Engineer: How does a small helical binder grip a surface where greasy side chains lie among charged ones, and covering either kind means displacing water? The target is a head-to-tail stopper from Streptosporangiaceae, possibly a single domain of it.

Target sequence: MAVIGATLTLGVRRRRAGVDAHGTPVAGVLGEAGEWMPGRIVRRPDVDGDVETGPGGWVLAVDASWWPVAAGDQVVEQGGAGRVWTVVRASHRPSDFDPSIDYVRMEASLAE

Starting 64-residue minibinder: DEEGITEEELYELLKAAYQEFHSSDKFEYIKLAFMFVQEMRENGYSIKEIYEEVMEIIEEIKNQ

This is the structural model for those sequences.
Amino acid sequence: MAVIGATLTLGVRRRRAGVDAHGTPVAGVLGEAGEWMPGRIVRRPDVDGDVETGPGGWVLAVDASWWPVAAGDQVVEQGGAGRVWTVVRASHRPSDFDPSIDYVRMEASLAE
Amino acid sequence: DEEGITEEELYELLKAAYQEFHSSDKFEYIKLAFMFVQEMRENGYSIKEIYEEVMEIIEEIKNQ
């Protein structure tokens, strides 16, 4: 049985951009997970077969209110398995059907 | 044949659901259905497979 009704509750941990004392970019510290909203896994590398072999393997989608989302941010599942993904690449996409419906698409790799 | 579901028929189903739930507290689930359809198409699912998933989403919403 497909898990259609299992819309997840997802939160995002955002990295602060930063540089060290020498001006060299450094990975920022991840903030607390927040901005909780319904979202869905739209692709899993181990179930949906694959064409990806790319670094992510997962695709997640949420409402456009998260945009912008940057590579290195994390997506956190509230409850359930408590999965955490690291965003590899994100894009803001309008629906081809109804441009008033838009969303954030995230290619991600499972971190935990 | 049995599953000659076209892309137009799929989007008409979504439009009907949008109109039915447009002003309800369940509208966010219909928005997720639009996102899911678009992503399933891009991941190579057939129109029939997508239509069946959307029908299940609509039935779950109606049964809440």

Analyst: The site spans strands and loops. The binder's second helix lies against the strands, and its first helix reaches target loop residues F97 and I101. All structures and binding effects here are computed, so experiments could disagree. Every swap is in the binder, and each variant is compared with the baseline, the best design so far.

Engineer: What does E39Q do? In helix 2, E39 forms salt bridges with target R93 and R105, hydrogen-bonds to Y103 and touches V42.

Analyst: It gives a predicted loss, with no reliable placement of the binder. Glutamine keeps the size but drops the charge, so pairing with the arginines probably matters.

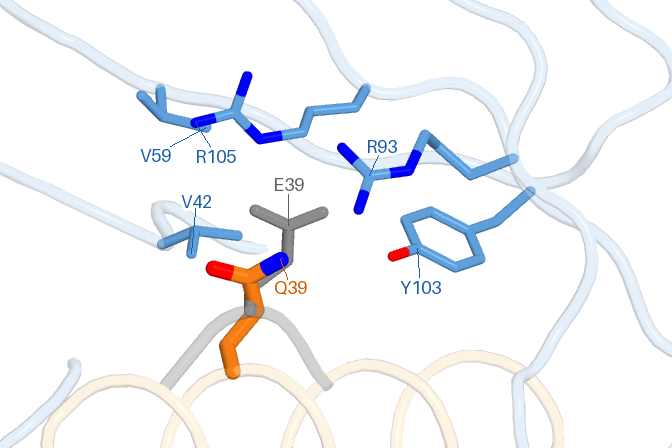
E39Q near target R93, Y103 and R105, with the old side chain gray, the new one orange and target residues blue. The close-ups each come from a single predicted structure, whose polar contacts are dashed; the text counts only contacts that most of the models share.

Engineer: And E56Q, in helix 3, where the glutamate grazes target I4?

Analyst: It is predicted to be tolerated, and the baseline stays. Q56 brushes target M1 and A2, while binder K15 loses contact with target F97. This peripheral charge seems dispensable.

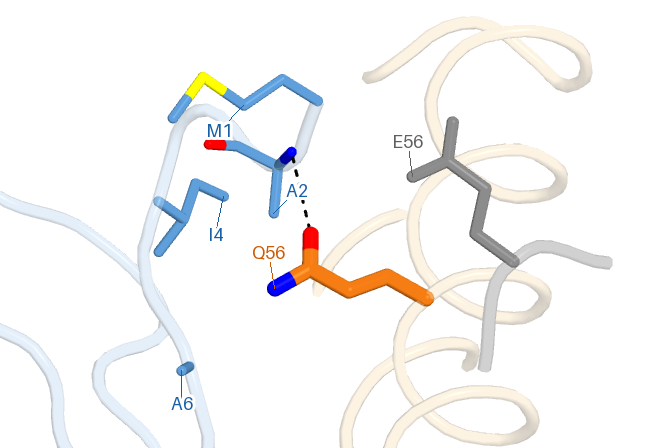
E56Q near target M1, A2 and I4.

Engineer: What about M35K with E53F? M35 in helix 2 rests against target V62 and Y103, and E53 in helix 3 against I4.

Analyst: The modelled interaction gets weaker, and the pose is uncertain. Putting lysine's charge on a hydrophobic patch could be costly, though E53F may contribute.

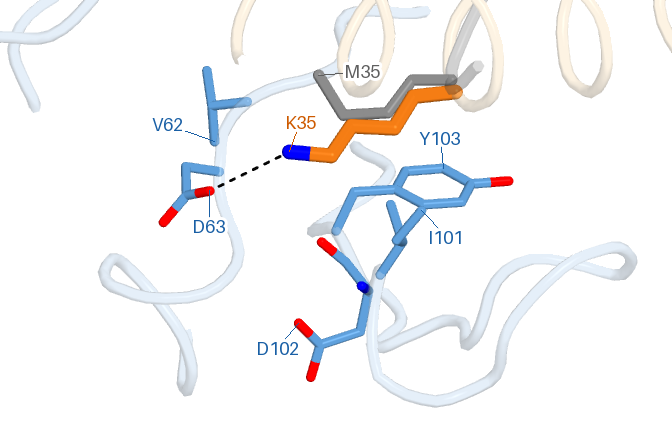
M35K near target V62, D63 and Y103.

Engineer: Take Y18L, F34Y and E53M. Y18 in helix 1 touches target I101, F34 in helix 2 touches F97 and I101, and E53 meets I4.

Analyst: Together they are predicted to diminish binding, leaving no dependable pose. Removing one ring and adding a hydroxyl to another may disturb the fit around the target's hydrophobic loop residues, but no swap is isolated.

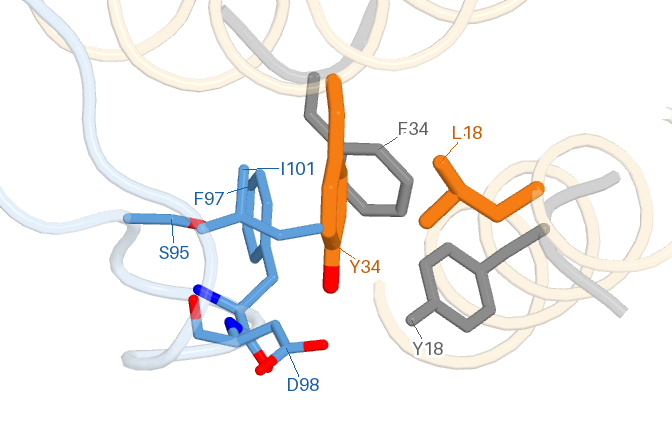
F34Y and Y18L near target F97 and I101.

Engineer: How do K31V, Q38R and N43M fare? K31 pairs with target D63, Q38 hydrogen-bonds to Y103 and the D96 backbone, and N43 touches target R43.

Analyst: These helix 2 swaps are predicted to be damaging, with the docking unresolved. Valine cannot form a salt bridge, and arginine would bring positive charge near target R93. Either might be responsible.

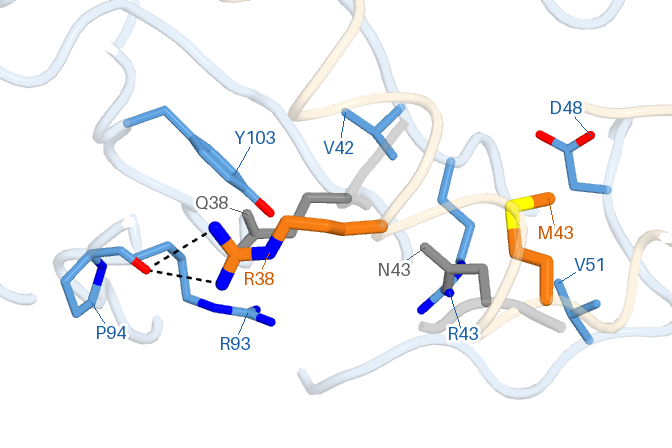
Q38R and N43M near target R43, R93 and Y103.

Engineer: Suppose we combine K15E, E42A and E53Q. K15 in helix 1 leans on target F97, E42 in helix 2 pairs with R93, and E53 touches I4.

Analyst: Predicted binding is about unchanged, so the baseline stands. E15 and Q53 make only glancing contacts, A42 makes no lasting one, and binder E60 gains a hydrogen bond to target T7. The E42 salt bridge looks expendable, unless that gain masks its loss.

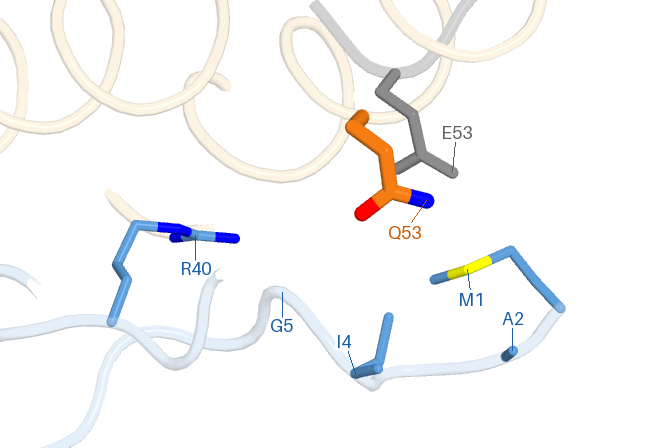
E53Q near target M1, A2 and R40.

Engineer: What happens with F36Q and Y45H? F36 in helix 2 covers target R40 and V42, while Y45 sits in a loop without persistent target contact.

Analyst: There is a predicted gain, and both swaps enter the baseline. Q36 keeps those neighbors and adds a hydrogen bond to R40, though binder K15 leaves target F97. An amide plausibly suits the arginine better than a phenyl ring does. H45 makes no lasting contact, but an indirect contribution remains possible.

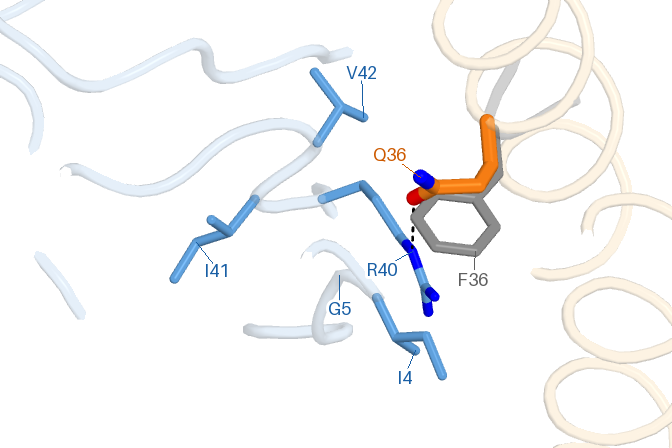
F36Q near target R40 and V42.

Engineer: And M35W alone? The methionine now lies against target A61, V62 and Y103.

Analyst: The modelled interaction gets stronger, and W35 is carried forward. It retains those contacts, reaches target D63 and hydrogen-bonds to the I101 backbone, although binder Y18 loses touch with I101. The indole probably fills the patch more fully while supplying a donor that methionine lacks.

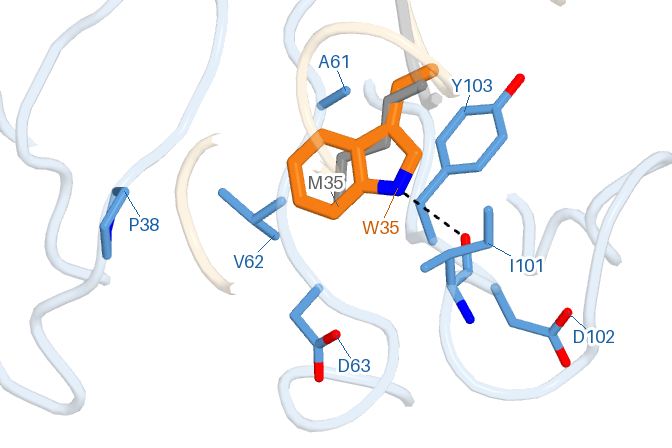
M35W near target A61, V62, D63, I101 and Y103.

Engineer: What about Q38V? In this baseline, Q38 hydrogen-bonds to the backbone of target P94 and D96 and touches Y103.

Analyst: That is predicted to diminish binding. V38 touches S95, D96 and Y103, but its side chain cannot hydrogen-bond, which likely explains the loss. Binder E28 and L32 also leave target P38, and a new bond from binder Y18 to target D98 evidently does not compensate.

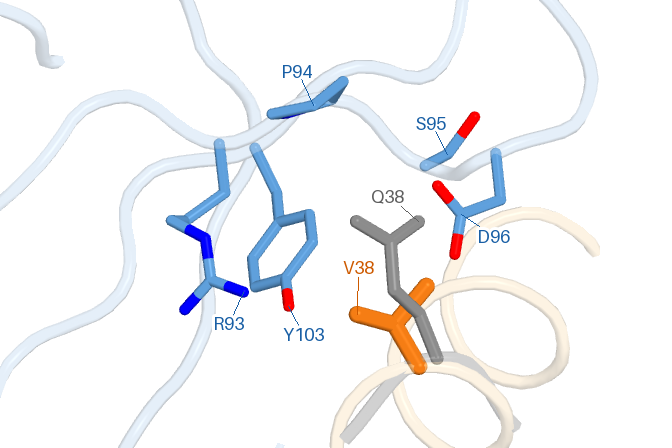
Q38V near target P94, S95, D96 and Y103.

Engineer: Consider K31N, Q38M and H45I. K31 pairs with target D63 and touches I101, Q38 holds the loop backbone, and H45 skims I4.

Analyst: A large predicted loss follows, without a trustworthy pose. Asparagine lacks lysine's charge and reach, and methionine lacks the amide, so these polar links may fail together.

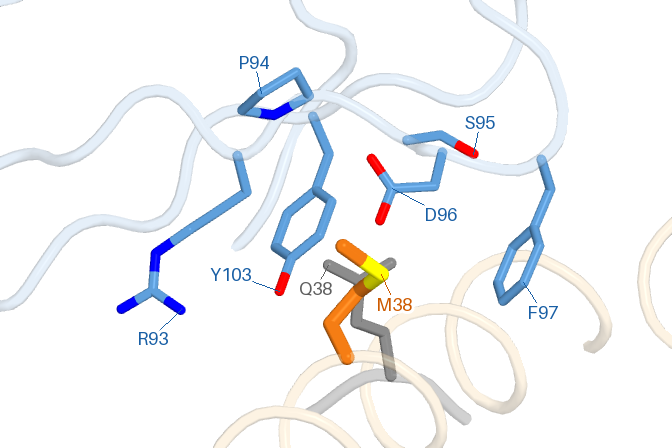
Q38M near target P94, D96 and Y103.

Engineer: How about L32F with E53F? L32 in helix 2 touches target T7, P38, G39 and R40. E53 now pairs with R40 and hydrogen-bonds to the I4 and G5 backbone.

Analyst: The modelled interaction gets much weaker. F32 keeps only T7 and R40, F53 merely rests on target V3, and binder Q36 loses its bond to R40, though Y18 gains loop contacts. Crowding at 32 and lost polar partners for R40 are both plausible causes.

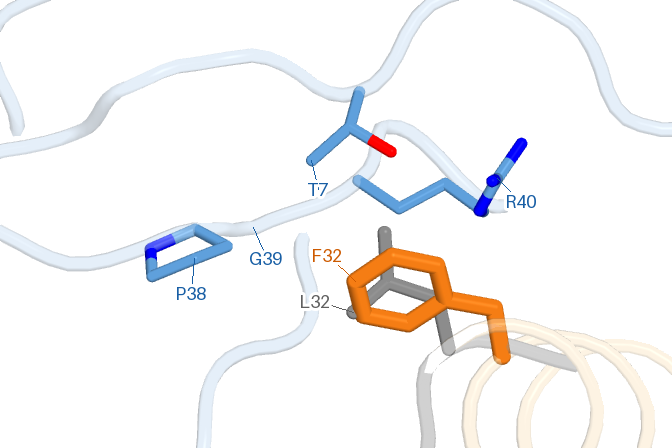
L32F near target T7, P38, G39 and R40.

Engineer: And L32Q, W35T and Q36W? L32 covers the target's P38 stretch, W35 fills the patch by V62 and Y103, and Q36 bonds to R40 and the V42 backbone.

Analyst: They are predicted to be severely damaging, and no reliable pose emerges. Threonine probably leaves the patch underfilled, while tryptophan at 36 puts bulk where an amide fitted. Their shares cannot be separated from that of L32Q.

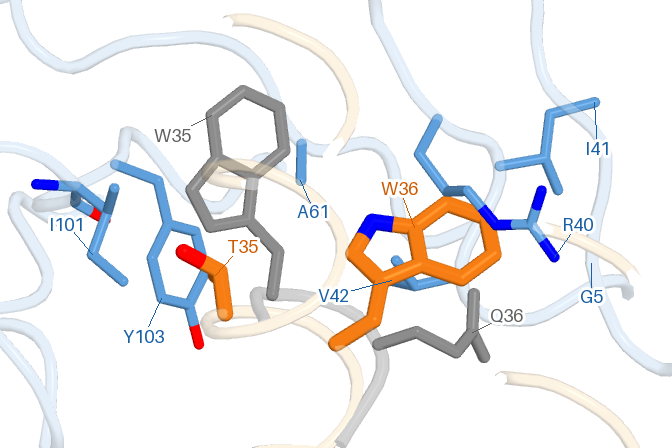
Q36W and W35T near target R40, V42 and Y103, with the variant laid onto the earlier design's pose.

Engineer: What of Q38K, E39D and M40L? Q38 bonds to the target's loop backbone, E39 bridges R93 and R105, and M40, also in helix 2, touches I4.

Analyst: Predicted binding is sharply diminished, and the placement is uncertain. Aspartate keeps the charge but may fall short of the arginines, and lysine cannot reproduce an amide's bonding. Neither is isolated here.

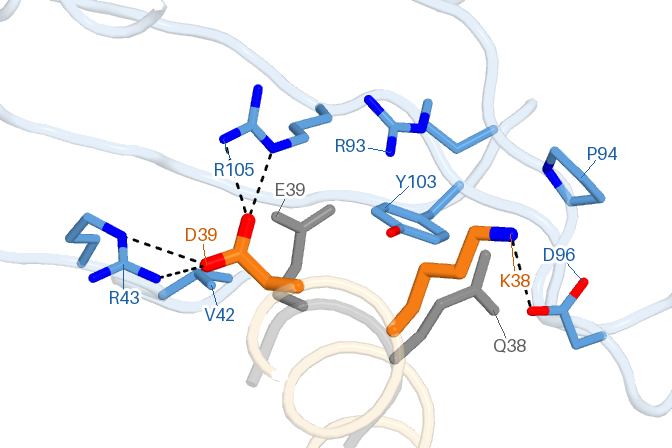
E39D and Q38K near target R93, D96, Y103 and R105.

Engineer: Then Y18A, F27L and H45F? Y18 touches target F97, F27 in helix 2 touches I101, and H45 grazes I4.

Analyst: This variant brings a large predicted loss. None of the new side chains keeps hold of the target, the binder shifts, and Q38 loses its bond to target P94. Binder E8 and Y11 pick up contacts with F97 and I101, respectively. The removed rings may have helped seat the binder on that loop.

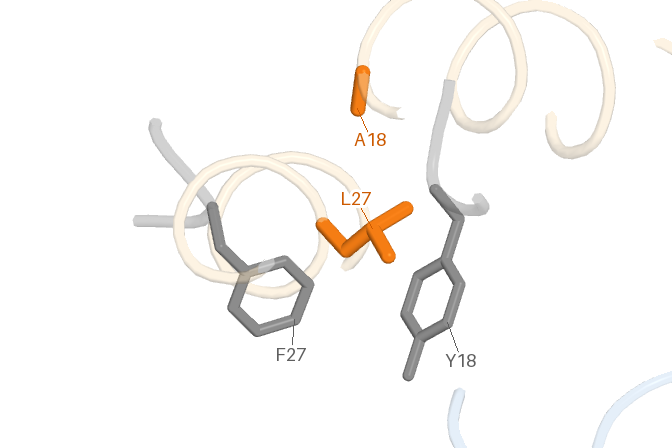
Y18A and F27L, with the old binder laid onto the new pose and no target residue close enough to draw.

Engineer: What do L32I and E53R do? L32 spans target T7 and P38 through R40, and E53 pairs with R40 and bonds to the I4 and G5 backbone.

Analyst: The modelled interaction becomes far weaker. I32 loses T7, and R53 gives up the polar links while placing positive charge beside target R40. Repulsion is a likely cause, though isoleucine's branching could also matter.

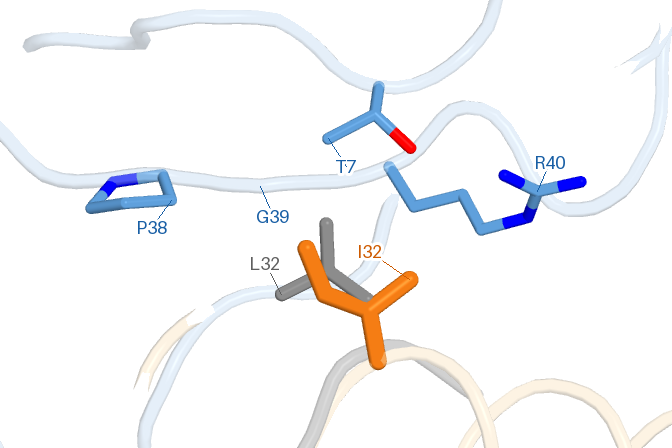
L32I near target T7, P38, G39 and R40.

Engineer: How about E9D and K15H in helix 1, with V37A in helix 2? None of those residues has a persistent target contact in the baseline.

Analyst: The set is predicted to boost binding and becomes the baseline. H15 settles against target F97 and binder Y18 regains I101, while binder E28 leaves target P38. Ring-to-ring contact may help, but D9 and A37, though off the interface, could act through the fold.

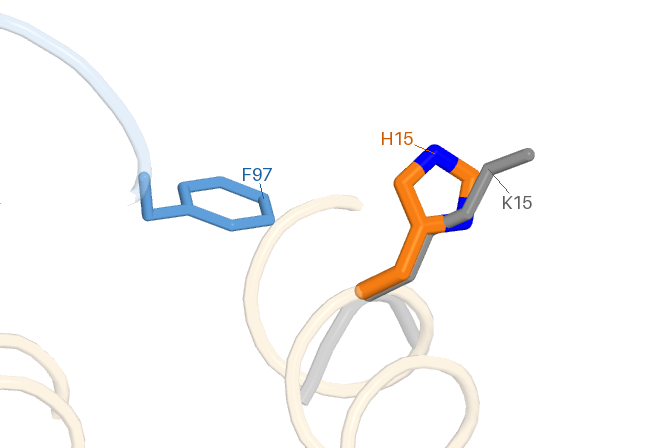
K15H near target F97.

Engineer: And L32A, N43A and E52K? L32 still covers target T7 and P38 through R40, N43 brushes target R43, and E52 in helix 3 has no regular target partner.

Analyst: They are predicted to be advantageous, and all are kept. A32 touches only R40, while A43 and K52 make no lasting contact. Binder E60 gains a hydrogen bond to the target A6 backbone, though Q36 loses its bond to V42. A smaller residue at 32 might let helix 3 settle closer, but the contacts do not establish the cause.

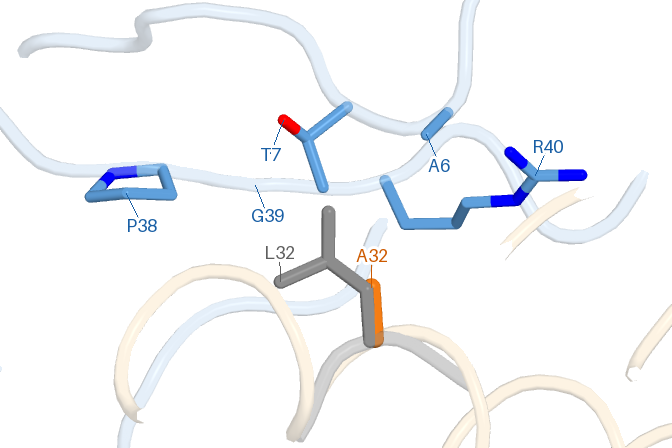
L32A near target A6, P38 and R40.

Engineer: What about H15T, E28P and Q38V? H15 rests on target F97, E28 in helix 2 lies near the like-charged D63, and Q38 bonds to the P94 and D96 backbone.

Analyst: The result is a predicted loss. P28 removes the charge clash and touches target P38, but T15 only skims F97 and V38 keeps just Y103. The missing backbone bonds fit the earlier result for Q38V alone.

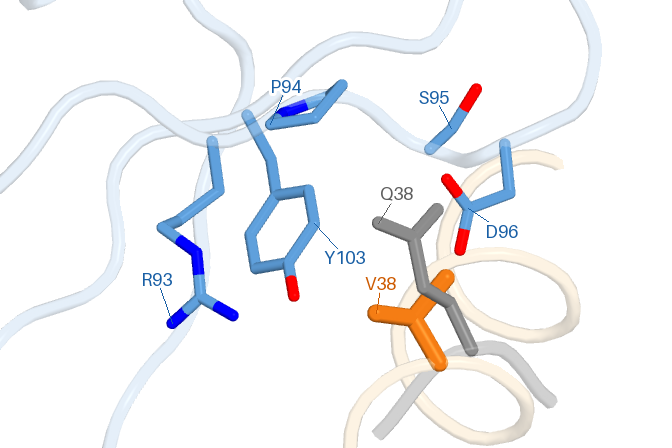
Q38V near target P94, D96 and Y103.

Engineer: And E39T? E39 still bridges target R93 and R105, bonds to Y103 and touches V42.

Analyst: It is predicted to diminish binding greatly. T39 keeps the V42 contact and the Y103 hydrogen bond but loses the salt bridges. As with E39Q, the missing charge is the likely cause.

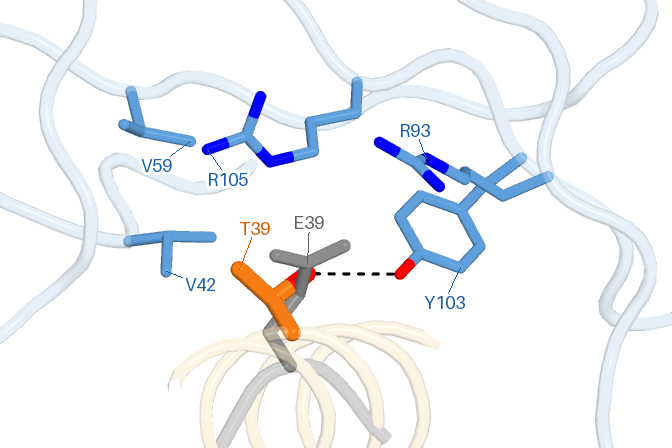
E39T near target V42, R93, Y103 and R105.

Engineer: Which design comes out best overall?

Analyst: The one carrying E9D, K15H, L32A, M35W, F36Q, V37A, N43A, Y45H and E52K. It shows a large predicted gain over the start, with a confidently modelled interface.

Final sequence: DEEGITEEDLYELLHAAYQEFHSSDKFEYIKAAFWQAQEMREAGHSIKEIYKEVMEIIEEIKNQ

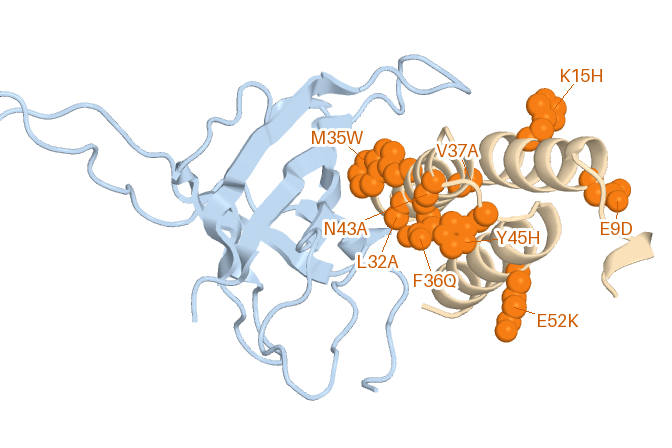
The final complex, with the target pale blue, the binder pale orange and side chains that differ from the start as orange spheres.

Engineer: So what does this target want from a binder?

Analyst: The predictions favor a second helix with glutamate at 39 for target R93 and R105, glutamine at 38 for the P94 and D96 backbone, and tryptophan at 35 for the patch around V62 and Y103. Single swaps support each of these.

Evidence from combined swaps is less direct. It favors lysine at 31 for target D63, and a small residue at 32, glutamine at 36 and glutamate at 53 around target R40. It also favors rings at 15, 18, 27 and 34 against target F97 and I101. The charges at 42 and 56 appear negotiable.

The predictions argue against neutralizing or shortening E39, replacing the amide at 38, putting a small or charged residue at 35, stripping the rings from the loop contact, and bringing extra bulk or positive charge up to target R40.